# Reading a nanobody interface with V-type ATP synthase subunit E

The target is subunit E of a bacterial V-type ATP synthase.

Target sequence: MGYRELLQALEEEVGRQVRELQEQARREGQRLLEETRREVAVEREAVLTRERRRFEEEAGRALSRARLEQERGLLGEKRRLLAELRREAEARLPGLGEATLLARLADELVPELGDGPLEFRVDKGQEEYLRQHLSQRHPGLLLRATITGAADRCGGVKVSLAGRQLLDNTLPSRLQKAWPLLEGGIATILFGEGDGGV

The site is largely helical, with leucines and isoleucines lying beside charged side chains. The binder is a nanobody of 122 residues, with three binding loops, CDR1 to CDR3.

Starting binder: QVQLVESGGGVVQAGGSLRLSCAASGSTFLYLLWAWYRQAPGNVRRLVAAIASVRGRTNYEDSVRGRFTISRDNAENTVSLQMNSLKPEDTAIYYCNVKYIDFLLPYLESSWGQGTQVTVSS

This is the structural model for those sequences.
């Protein structure tokens, strides 16, 4: 075998090996590009899905917060209006102009009076009417009772029990106790709701 | 007891206007809420508009919002309903209502007017 033929065979073999390596590299490069594109697409979709969910959650929380603020604002309006109506009622409470009103308010207290000394307080000018009513309706009560006209109008009757306990049956006190029961009807009409506010 | 007198009803063509008025008389402690209701033939009486005696808070039925305006005059004990852009669907008997409290009663008292006819022709 001649030296020239051996060199030519070696050159052909190296050439073949070079072409084989180049084709293998190209196929591996294409495979890596396809895998990378697939991986990037998966990562891109994961990021987009995560970000879309994050925006949707943020929007949902913002809407819920806005609705809560609106509800708080409406509740504040309702409270202010009802409080103003109550203050107006309290400012307009007449002194008892009718003696029959006073008699009814006094009679309501009698069962609660106990046995000690009593001091009745009424509006100035109502003392004698109350005295006459109690003497007729509740015999013997005045033996332990005094009746005093208040310098300021109290709008009903108060009774001091042995100087320690005060029973208050005035129109302001009655309004305060009744007000929670009155509110529901007004609120339903003005705010269009069966607000059980309880 | 509070008594109510309505006025201002009548017949009007669609797109026209009417002003209802209602005056309260009688003895009470405090007026709390004025309202107008209406009753179409074969239907129940329904709220049209309401106004509080303080702060001017109002409520309107959705079908009249922007067309009707309720107002009150506390000094005259009067409530009014300005009705604009009237439609045939607004044809009804309109009733004035007031809610109030009295000296001894812890209840929300209510008084009604006799009603005034409003007729809207097409």
């Amino acid at each position: 075998m001649g030296y020239r033929e051996l060199l030519q065979a070696l050159e052909e073999e190296v050439g073949r090996q070079v072409r084989e390596l180049q084709e293998q590299a190209r196929r591996e490069g294409q495979r890596l590009l396809e895998e990378t594109r697939r991986e990037v697409a998966v990562e891109r979709e994961a990021v987009l899905t995560r970000e879309r969910r994050r925006f949707e959650e943020e929007a949902g929380r913002a809407l819920s917060r806005a609705r809560l603020e609106q509800e708080r604002g409406l509740l504040g309006e309702k409270r202010r209006l009802l409080a103003e109506l109550r203050r107006e009622a309290e400012a307009r409470l007449p002194g008892l102009g009718e003696a029959t009103l006073l008699a009814r308010l006094a009679d309501e207290l009698v069962p609660e009076l106990g046995d000690g000394p009593l001091e009745f307080r009424v509006d100035k000018g109502q003392e004698e009417y109350l005295r006459q009513h109690l003497s007729q309706r509740h015999p013997g009560l005045l033996l332990r009772a005094t009746i005093t006209g208040a310098a300021d109008r109290c709008g009903g009757v108060k009774v001091s029990l042995a100087g320690r306990q005060l029973l208050d049956n005035t129109l302001p006190s009655r309004l305060q106790k009744a007000w929670p029961l009155l509110e529901g009807g007004i609120a339903t009409i003005l705010f269009g709701e069966g607000d059980g506010g309880v | 007891q509070v008594q109510l007198v309505e006025s201002g009803g009548g017949v009007v063509q669609a797109g026209g206007s009417l002003r209802l008025s209602c005056a309260a008389s009688g003895s009470t402690f405090l007026y709390l809420l004025w309202a107008w209701y209406r009753q179409a033939p074969g239907n129940v009486r329904r709220l049209v508009a309401a106004i509080a005696s303080v702060r001017g808070r109002t409520n309107y039925e959705d079908s009249v919002r922007g067309r009707f305006t309720i107002s009150r005059d506390n000094a005259e004990n009067t409530v009014s309903l300005q009705m604009n852009s009237l439609k045939p669907e607004d044809t009804a008997i309109y009733y004035c209502n007031v809610k109030y409290i009295d000296f001894l009663l812890p209840y929300l008292e209510s008084s009604w007017g006799q009603g005034t006819q409003v007729t809207v022709s097409s």

Numbering runs sequentially along each chain and follows no antibody scheme. None of these binders has been made or assayed, so all structures and binding effects are predictions.

Initially, CDR1 lies against target Glu88, Ala89 and Arg92 and a nonpolar patch of Ile186, Ile189 and Leu190. CDR2 reaches target Leu81, Glu84 and Leu85, while CDR3 meets target Leu101, Arg104 and Leu182. Each variant makes replacements in the baseline, the best binder so far, and is compared with it.

## CDR1 and CDR2 on the target helices

With Leu33 to Ile in CDR1 and Val54 to Ile in CDR2, predicted binding is weaker. Position 33 keeps target Ile189 but trades Leu190 for Ile186. Position 54 keeps target Leu85 and Glu88, leaves Glu84, and reaches Ala89 and Arg92. Both side chains remain nonpolar, so shape may be the problem, though neither can be blamed individually. The baseline stays.

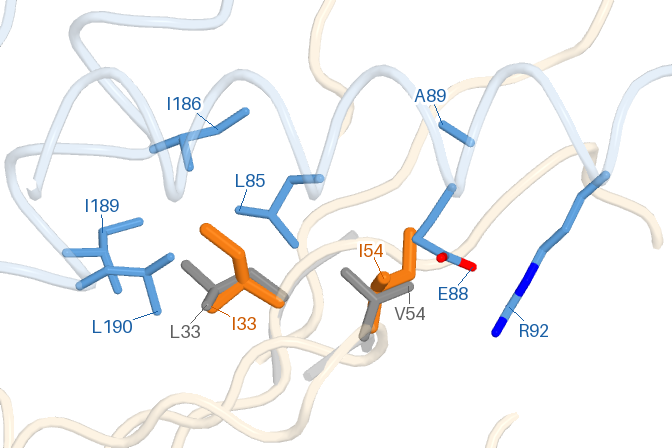
Val54 to Ile and Leu33 to Ile near target Leu85, Glu88, Ile186 and Ile189, with the old binder laid onto the new pose, old side chains gray, new ones orange and target residues blue. Throughout, dashed lines are the polar contacts of just the one model drawn; the description keeps to bonds found in a majority of the models.

Leu33 to Val, by itself, leaves predicted binding about the same. Valine retains leucine's partners, target Ile189 and Leu190, and adds Ile186. A smaller aliphatic side chain apparently serves this patch equally well, and the baseline keeps leucine.

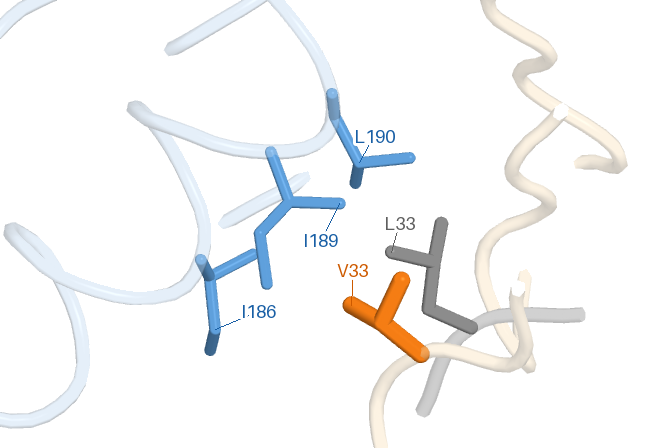
Leu33 to Val beside target Ile186, Ile189 and Leu190.

## Position 103 in CDR3

Phe103 to Leu comes out ahead in the prediction. The phenylalanine only grazes target Leu171, whereas leucine packs against target Leu93 and Leu96. The whole binder shifts, with its Leu32 gaining target Ile189 and its Leu33 losing target Leu190. A flexible, branched side chain may settle among the target's leucines more easily than a rigid ring. This variant becomes the baseline.

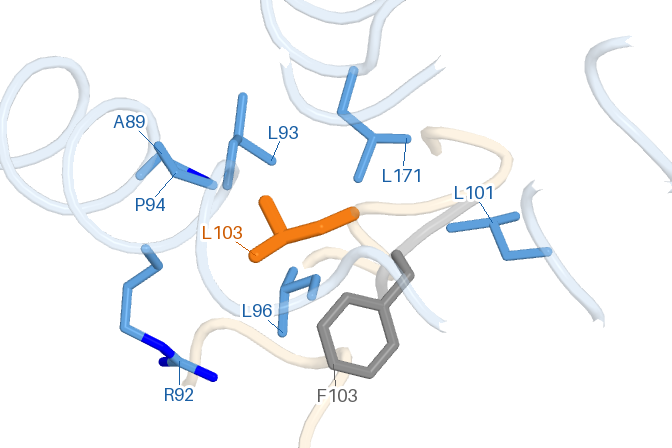
Phe103 to Leu among target Leu93, Leu96, Leu101 and Leu171.

## The surface around target Leu85

For Leu30 to Phe in CDR1, the prediction hardly moves. Both side chains rest on target Leu85, Glu88 and Ala89, so the ring seems to fit without finding anything new. Leu30 stays.

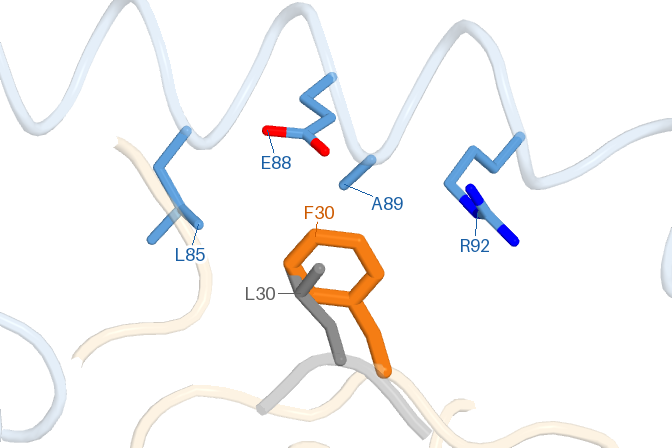
Leu30 to Phe against target Leu85, Glu88 and Ala89.

Val54 to Arg is predicted to bind far worse. Valine sits on target Leu81 and Leu85, but the arginine variant yields no reliable pose from which to read contacts. A long, charged side chain plausibly suits this small nonpolar seat poorly, despite the glutamates nearby. The replacement is dropped.

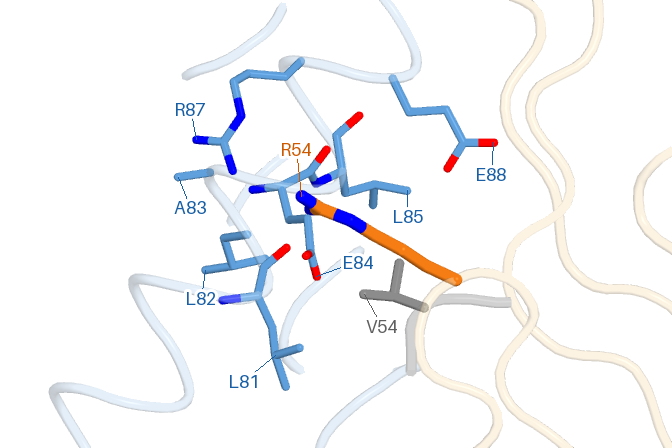
Val54 to Arg near target Leu81, Glu84 and Leu85, with the variant laid onto the earlier design's pose.

## The margins of the loops

Thr28 to Gly in CDR1, together with Tyr107 to Ser in CDR3, gives stronger predicted binding. Neither position has much contact before or after: position 28 goes from brushing target Leu96 to brushing Leu101, and position 107 stays barely within reach of target Leu182.

Elsewhere, binder Ser27 gains a hydrogen bond to target Glu98, and binder Leu47 and Ala50 meet target Gly196, while some contacts with target leucines are lost. Smaller side chains may let the loops settle differently, but the credit cannot be divided between them. Both enter the baseline.

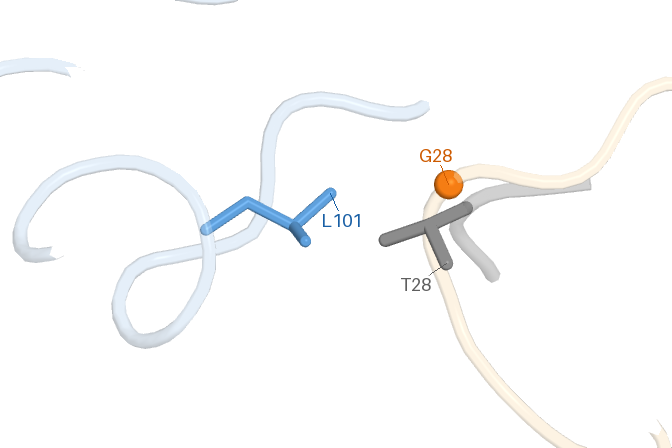
Thr28 to Gly near target Leu101, with the old binder laid onto the new pose.

## A charged pair and a position off the interface

Arg55 to Gly in CDR2 comes out about level in the prediction. Arginine packs on target Leu81 and forms a salt bridge with Glu84, while glycine holds no lasting contact. Salt bridges at an interface edge compete with water and often contribute little. New contacts, from binder Val54 to target Glu88 and binder Asn59 to target Val198, may also compensate. Arg55 stays.

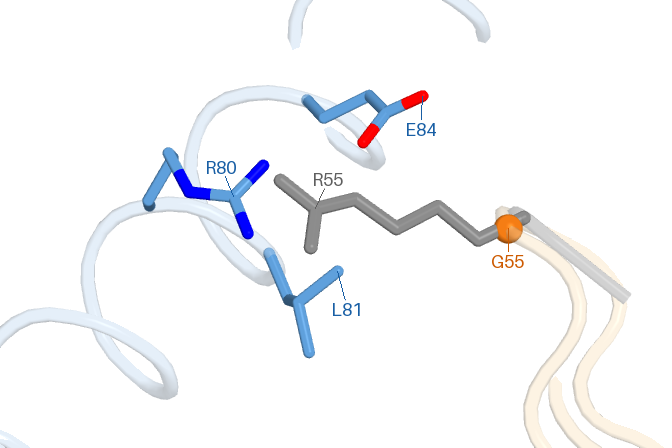
Arg55 to Gly beside target Arg80, Leu81 and Glu84.

Trp34 to Met in CDR1 also makes little difference to predicted binding. Neither residue steadily touches the target. Binder Arg72 comes near the like-charged target Arg92, with no evident net cost. The baseline is unchanged.

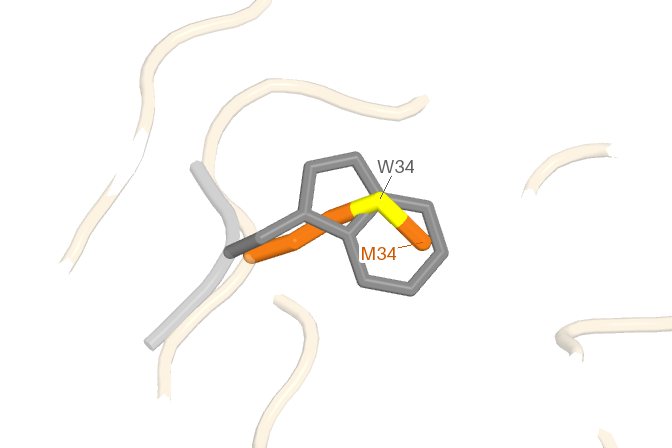
Trp34 to Met, with no target residue close enough to be drawn.

## CDR1 and its neighbors

The variant with Leu32 to Met in CDR1 and Ala50 to Lys in CDR2 is predicted to bind worse. Leu32 spans target Leu85, Ile186 and Ile189, but methionine holds only the isoleucines. Lysine moves from alanine's partner, target Gly196, to Gly197 and Val198, and binder Leu47 loses Gly196 as well. Either the lost span or the bulky new charge could be responsible. Neither replacement is kept.

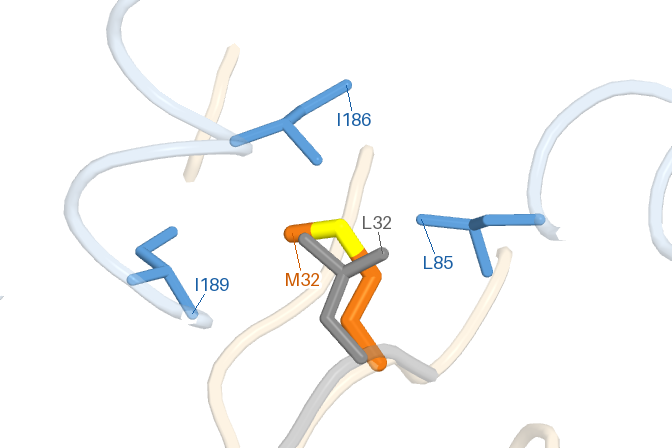
Leu32 to Met facing target Leu85, Ile186 and Ile189.

Ser27 to Tyr in CDR1 leaves the prediction essentially where it was. Serine's hydrogen bond to target Glu98 gives way to packing against that residue, and contact with target Leu101 persists. The exchange appears even, and serine stays.

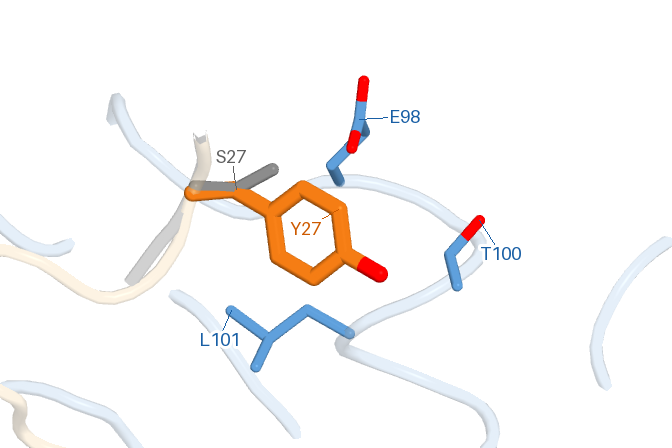
Ser27 to Tyr near target Glu98, Thr100 and Leu101.

Pairing Leu32 to Val with Leu108 to Gly in CDR3 makes predicted binding much weaker. Valine keeps target Ile186 and meets Trp179, but loses Leu85 and Ile189. Leu108 covers target Gly185, Ile186 and Ile189, whereas glycine scarcely reaches Leu182. The pose shifts too. Shrinking both side chains probably strips too much cover from the same hydrophobic patch, though their separate costs are unknown. Both leucines remain.

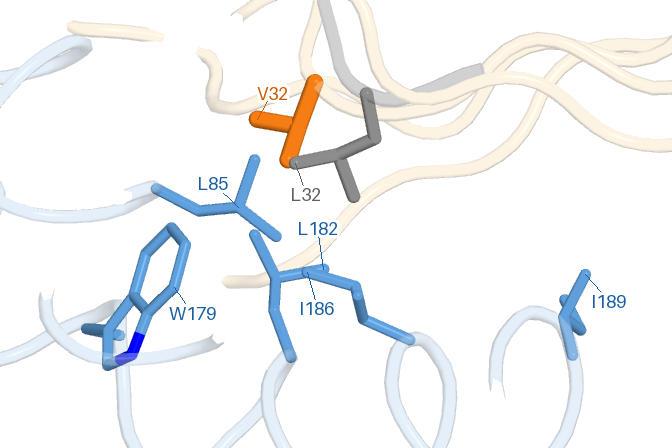
Leu32 to Val with target Leu85, Trp179, Ile186 and Ile189.

Ser27 to Trp with Leu32 to Tyr falls behind in the prediction. Tryptophan lies on target Gly97 and Leu101, without the hydrogen bond to Glu98. Tyrosine keeps leucine's partners and adds target Leu190, yet binder Leu33 and Leu108 both lose target Ile189. The ring at 32 may crowd its neighbors, although tryptophan's part is not isolated. The baseline holds.

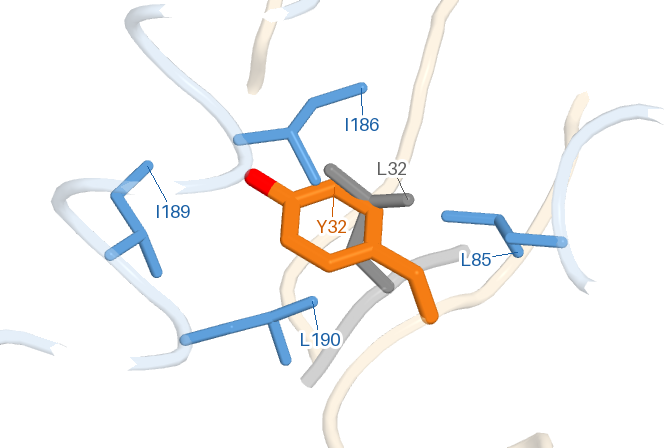
Leu32 to Tyr against target Leu85, Ile186, Ile189 and Leu190.

With Ser27 to Ile, predicted binding is little changed. Isoleucine gives up the hydrogen bond to target Glu98 and packs on Thr100 and Leu101. As with tyrosine, the result suggests that this bond is replaceable. Isoleucine is not carried forward.

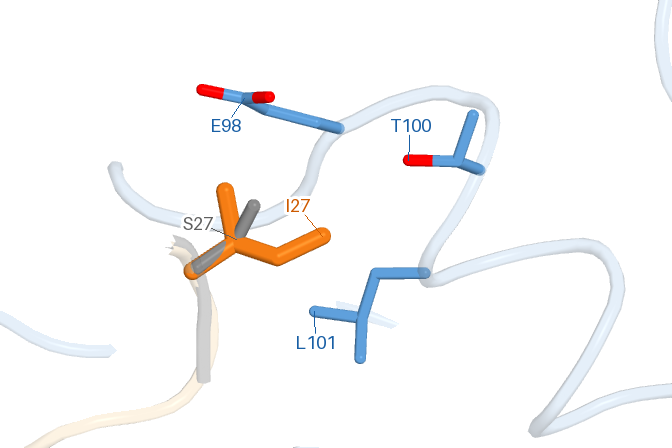
Ser27 to Ile near target Glu98, Thr100 and Leu101.

## CDR2 and the target's tail

Ser53 to Tyr in CDR2 is predicted to bind about as well as the baseline. Serine just skims target Glu88, while tyrosine packs on target Leu85. The added contact brings no clear benefit, perhaps because binder Leu32 and Val54 already cover that leucine. Ser53 stays.

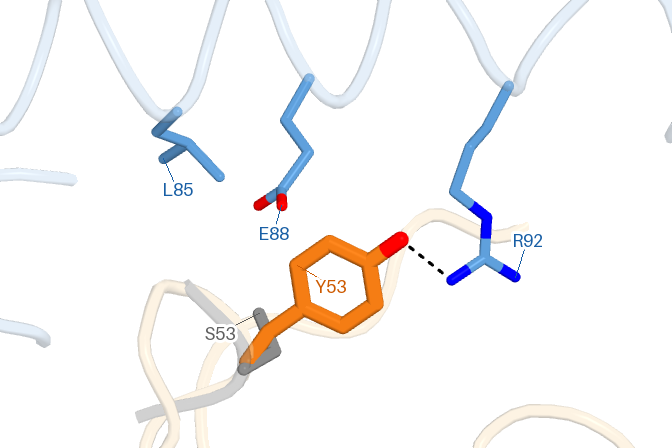
Ser53 to Tyr near target Leu85, Glu88 and Arg92.

Predicted binding is weaker for Leu33 to Phe combined with Ala50 to Gln. Position 33 keeps target Ile189 but exchanges Gly196 for Leu190. Glutamine loses alanine's contact with target Gly196 and finds no stable substitute, and binder Leu32 loses target Ile189. Extra bulk may keep the target's glycine-rich tail from lying close, though either replacement could cause this. Both are discarded.

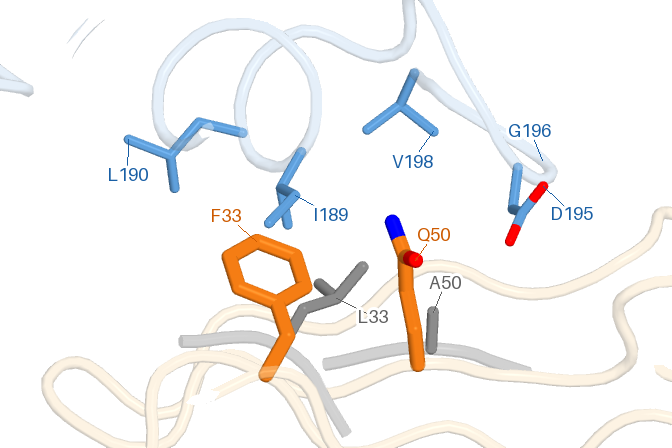
Leu33 to Phe and Ala50 to Gln near target Ile189, Leu190, Gly196 and Val198.

## Target Glu84 and the tip of CDR3

Arg55 to Gln plus Leu104 to Pro in CDR3 ends roughly even in the prediction. Glutamine keeps target Leu81 but loses the salt bridge to Glu84. Proline preserves leucine's contact with target Leu101 and the backbone hydrogen bond to target Arg174, and adds Leu96. That bond uses the binder's main chain, which may explain why it survives a different side chain. Binder Leu103 trades target Leu93 and Leu171 for Ala89, so gains and losses may cancel. The baseline is retained.

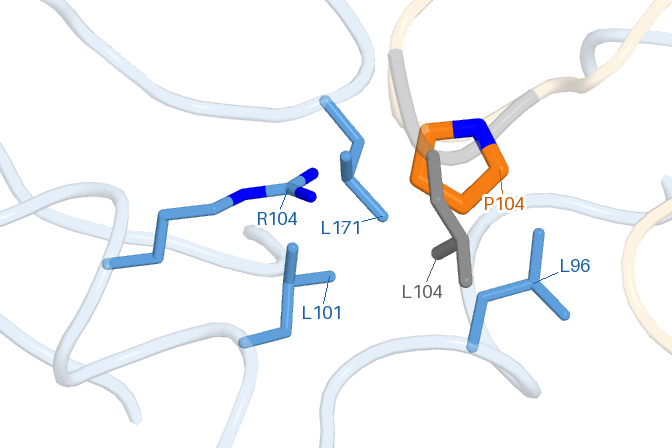
Leu104 to Pro near target Leu96, Leu101, Arg104 and Leu171, with the old binder laid onto the new pose.

Leu103 to Phe comes out far behind in the prediction. In this baseline, leucine nestles among target Leu93, Leu171 and Leu175. Phenylalanine swaps Leu171 for Leu96 and keeps the backbone hydrogen bond to target Arg174, while binder Leu32 and Ile101 both lose target Ile186. The local contacts alone hardly explain so large a drop, so the ring may be disturbing how the rest of the binder sits. Leucine stays, favored over phenylalanine in both backgrounds.

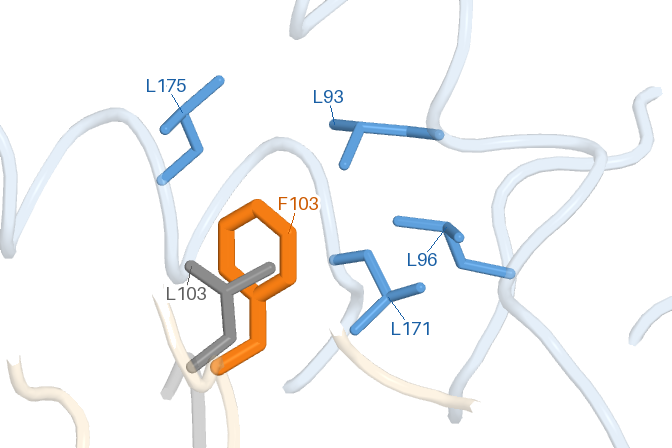
Leu103 to Phe among target Leu93, Leu96, Leu171 and Leu175.

## The whole interface

The best design carries Thr28 to Gly, Phe103 to Leu and Tyr107 to Ser. It is predicted to bind far better than the starting nanobody, and its interface is modelled with confidence.

Final binder: QVQLVESGGGVVQAGGSLRLSCAASGSGFLYLLWAWYRQAPGNVRRLVAAIASVRGRTNYEDSVRGRFTISRDNAENTVSLQMNSLKPEDTAIYYCNVKYIDLLLPSLESSWGQGTQVTVSS

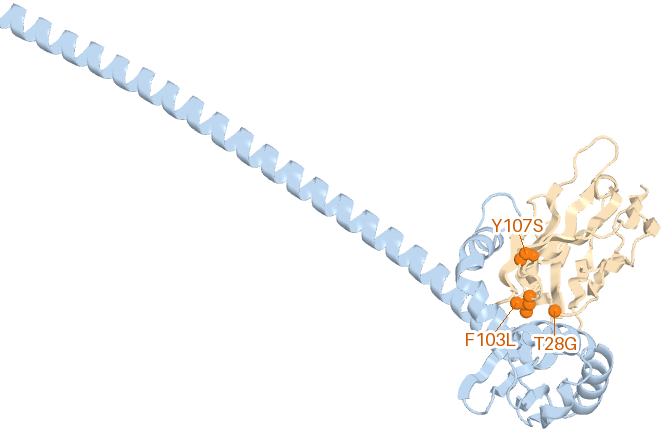
The final complex, with the target pale blue, the binder pale orange and side chains that differ from the start as orange spheres.

The predictions favor well-fitted aliphatic side chains on this target's hydrophobic surfaces. The clearest case is leucine at binder position 103, set among target Leu93, Leu171 and Leu175, with the backbone at 103 and 104 hydrogen-bonded to target Arg174. Binder Leu32, Leu33, Ile101 and Leu108 together cover target Ile186 and Ile189, and Val54 rests on target Leu85. Small residues at 28 and 107 are favored as a pair. Positions 27, 30, 34, 53 and 55 tolerate the single replacements tried, and neither the hydrogen bond to target Glu98 nor the salt bridge to target Glu84 appears essential.

The predictions argue most firmly against phenylalanine at 103, arginine at 54, and shrinking 32 and 108 together. More tentatively, since the evidence comes from paired replacements, they favor keeping leucine at 32, a modest aliphatic side chain at 33, and alanine at 50 beside target Gly196.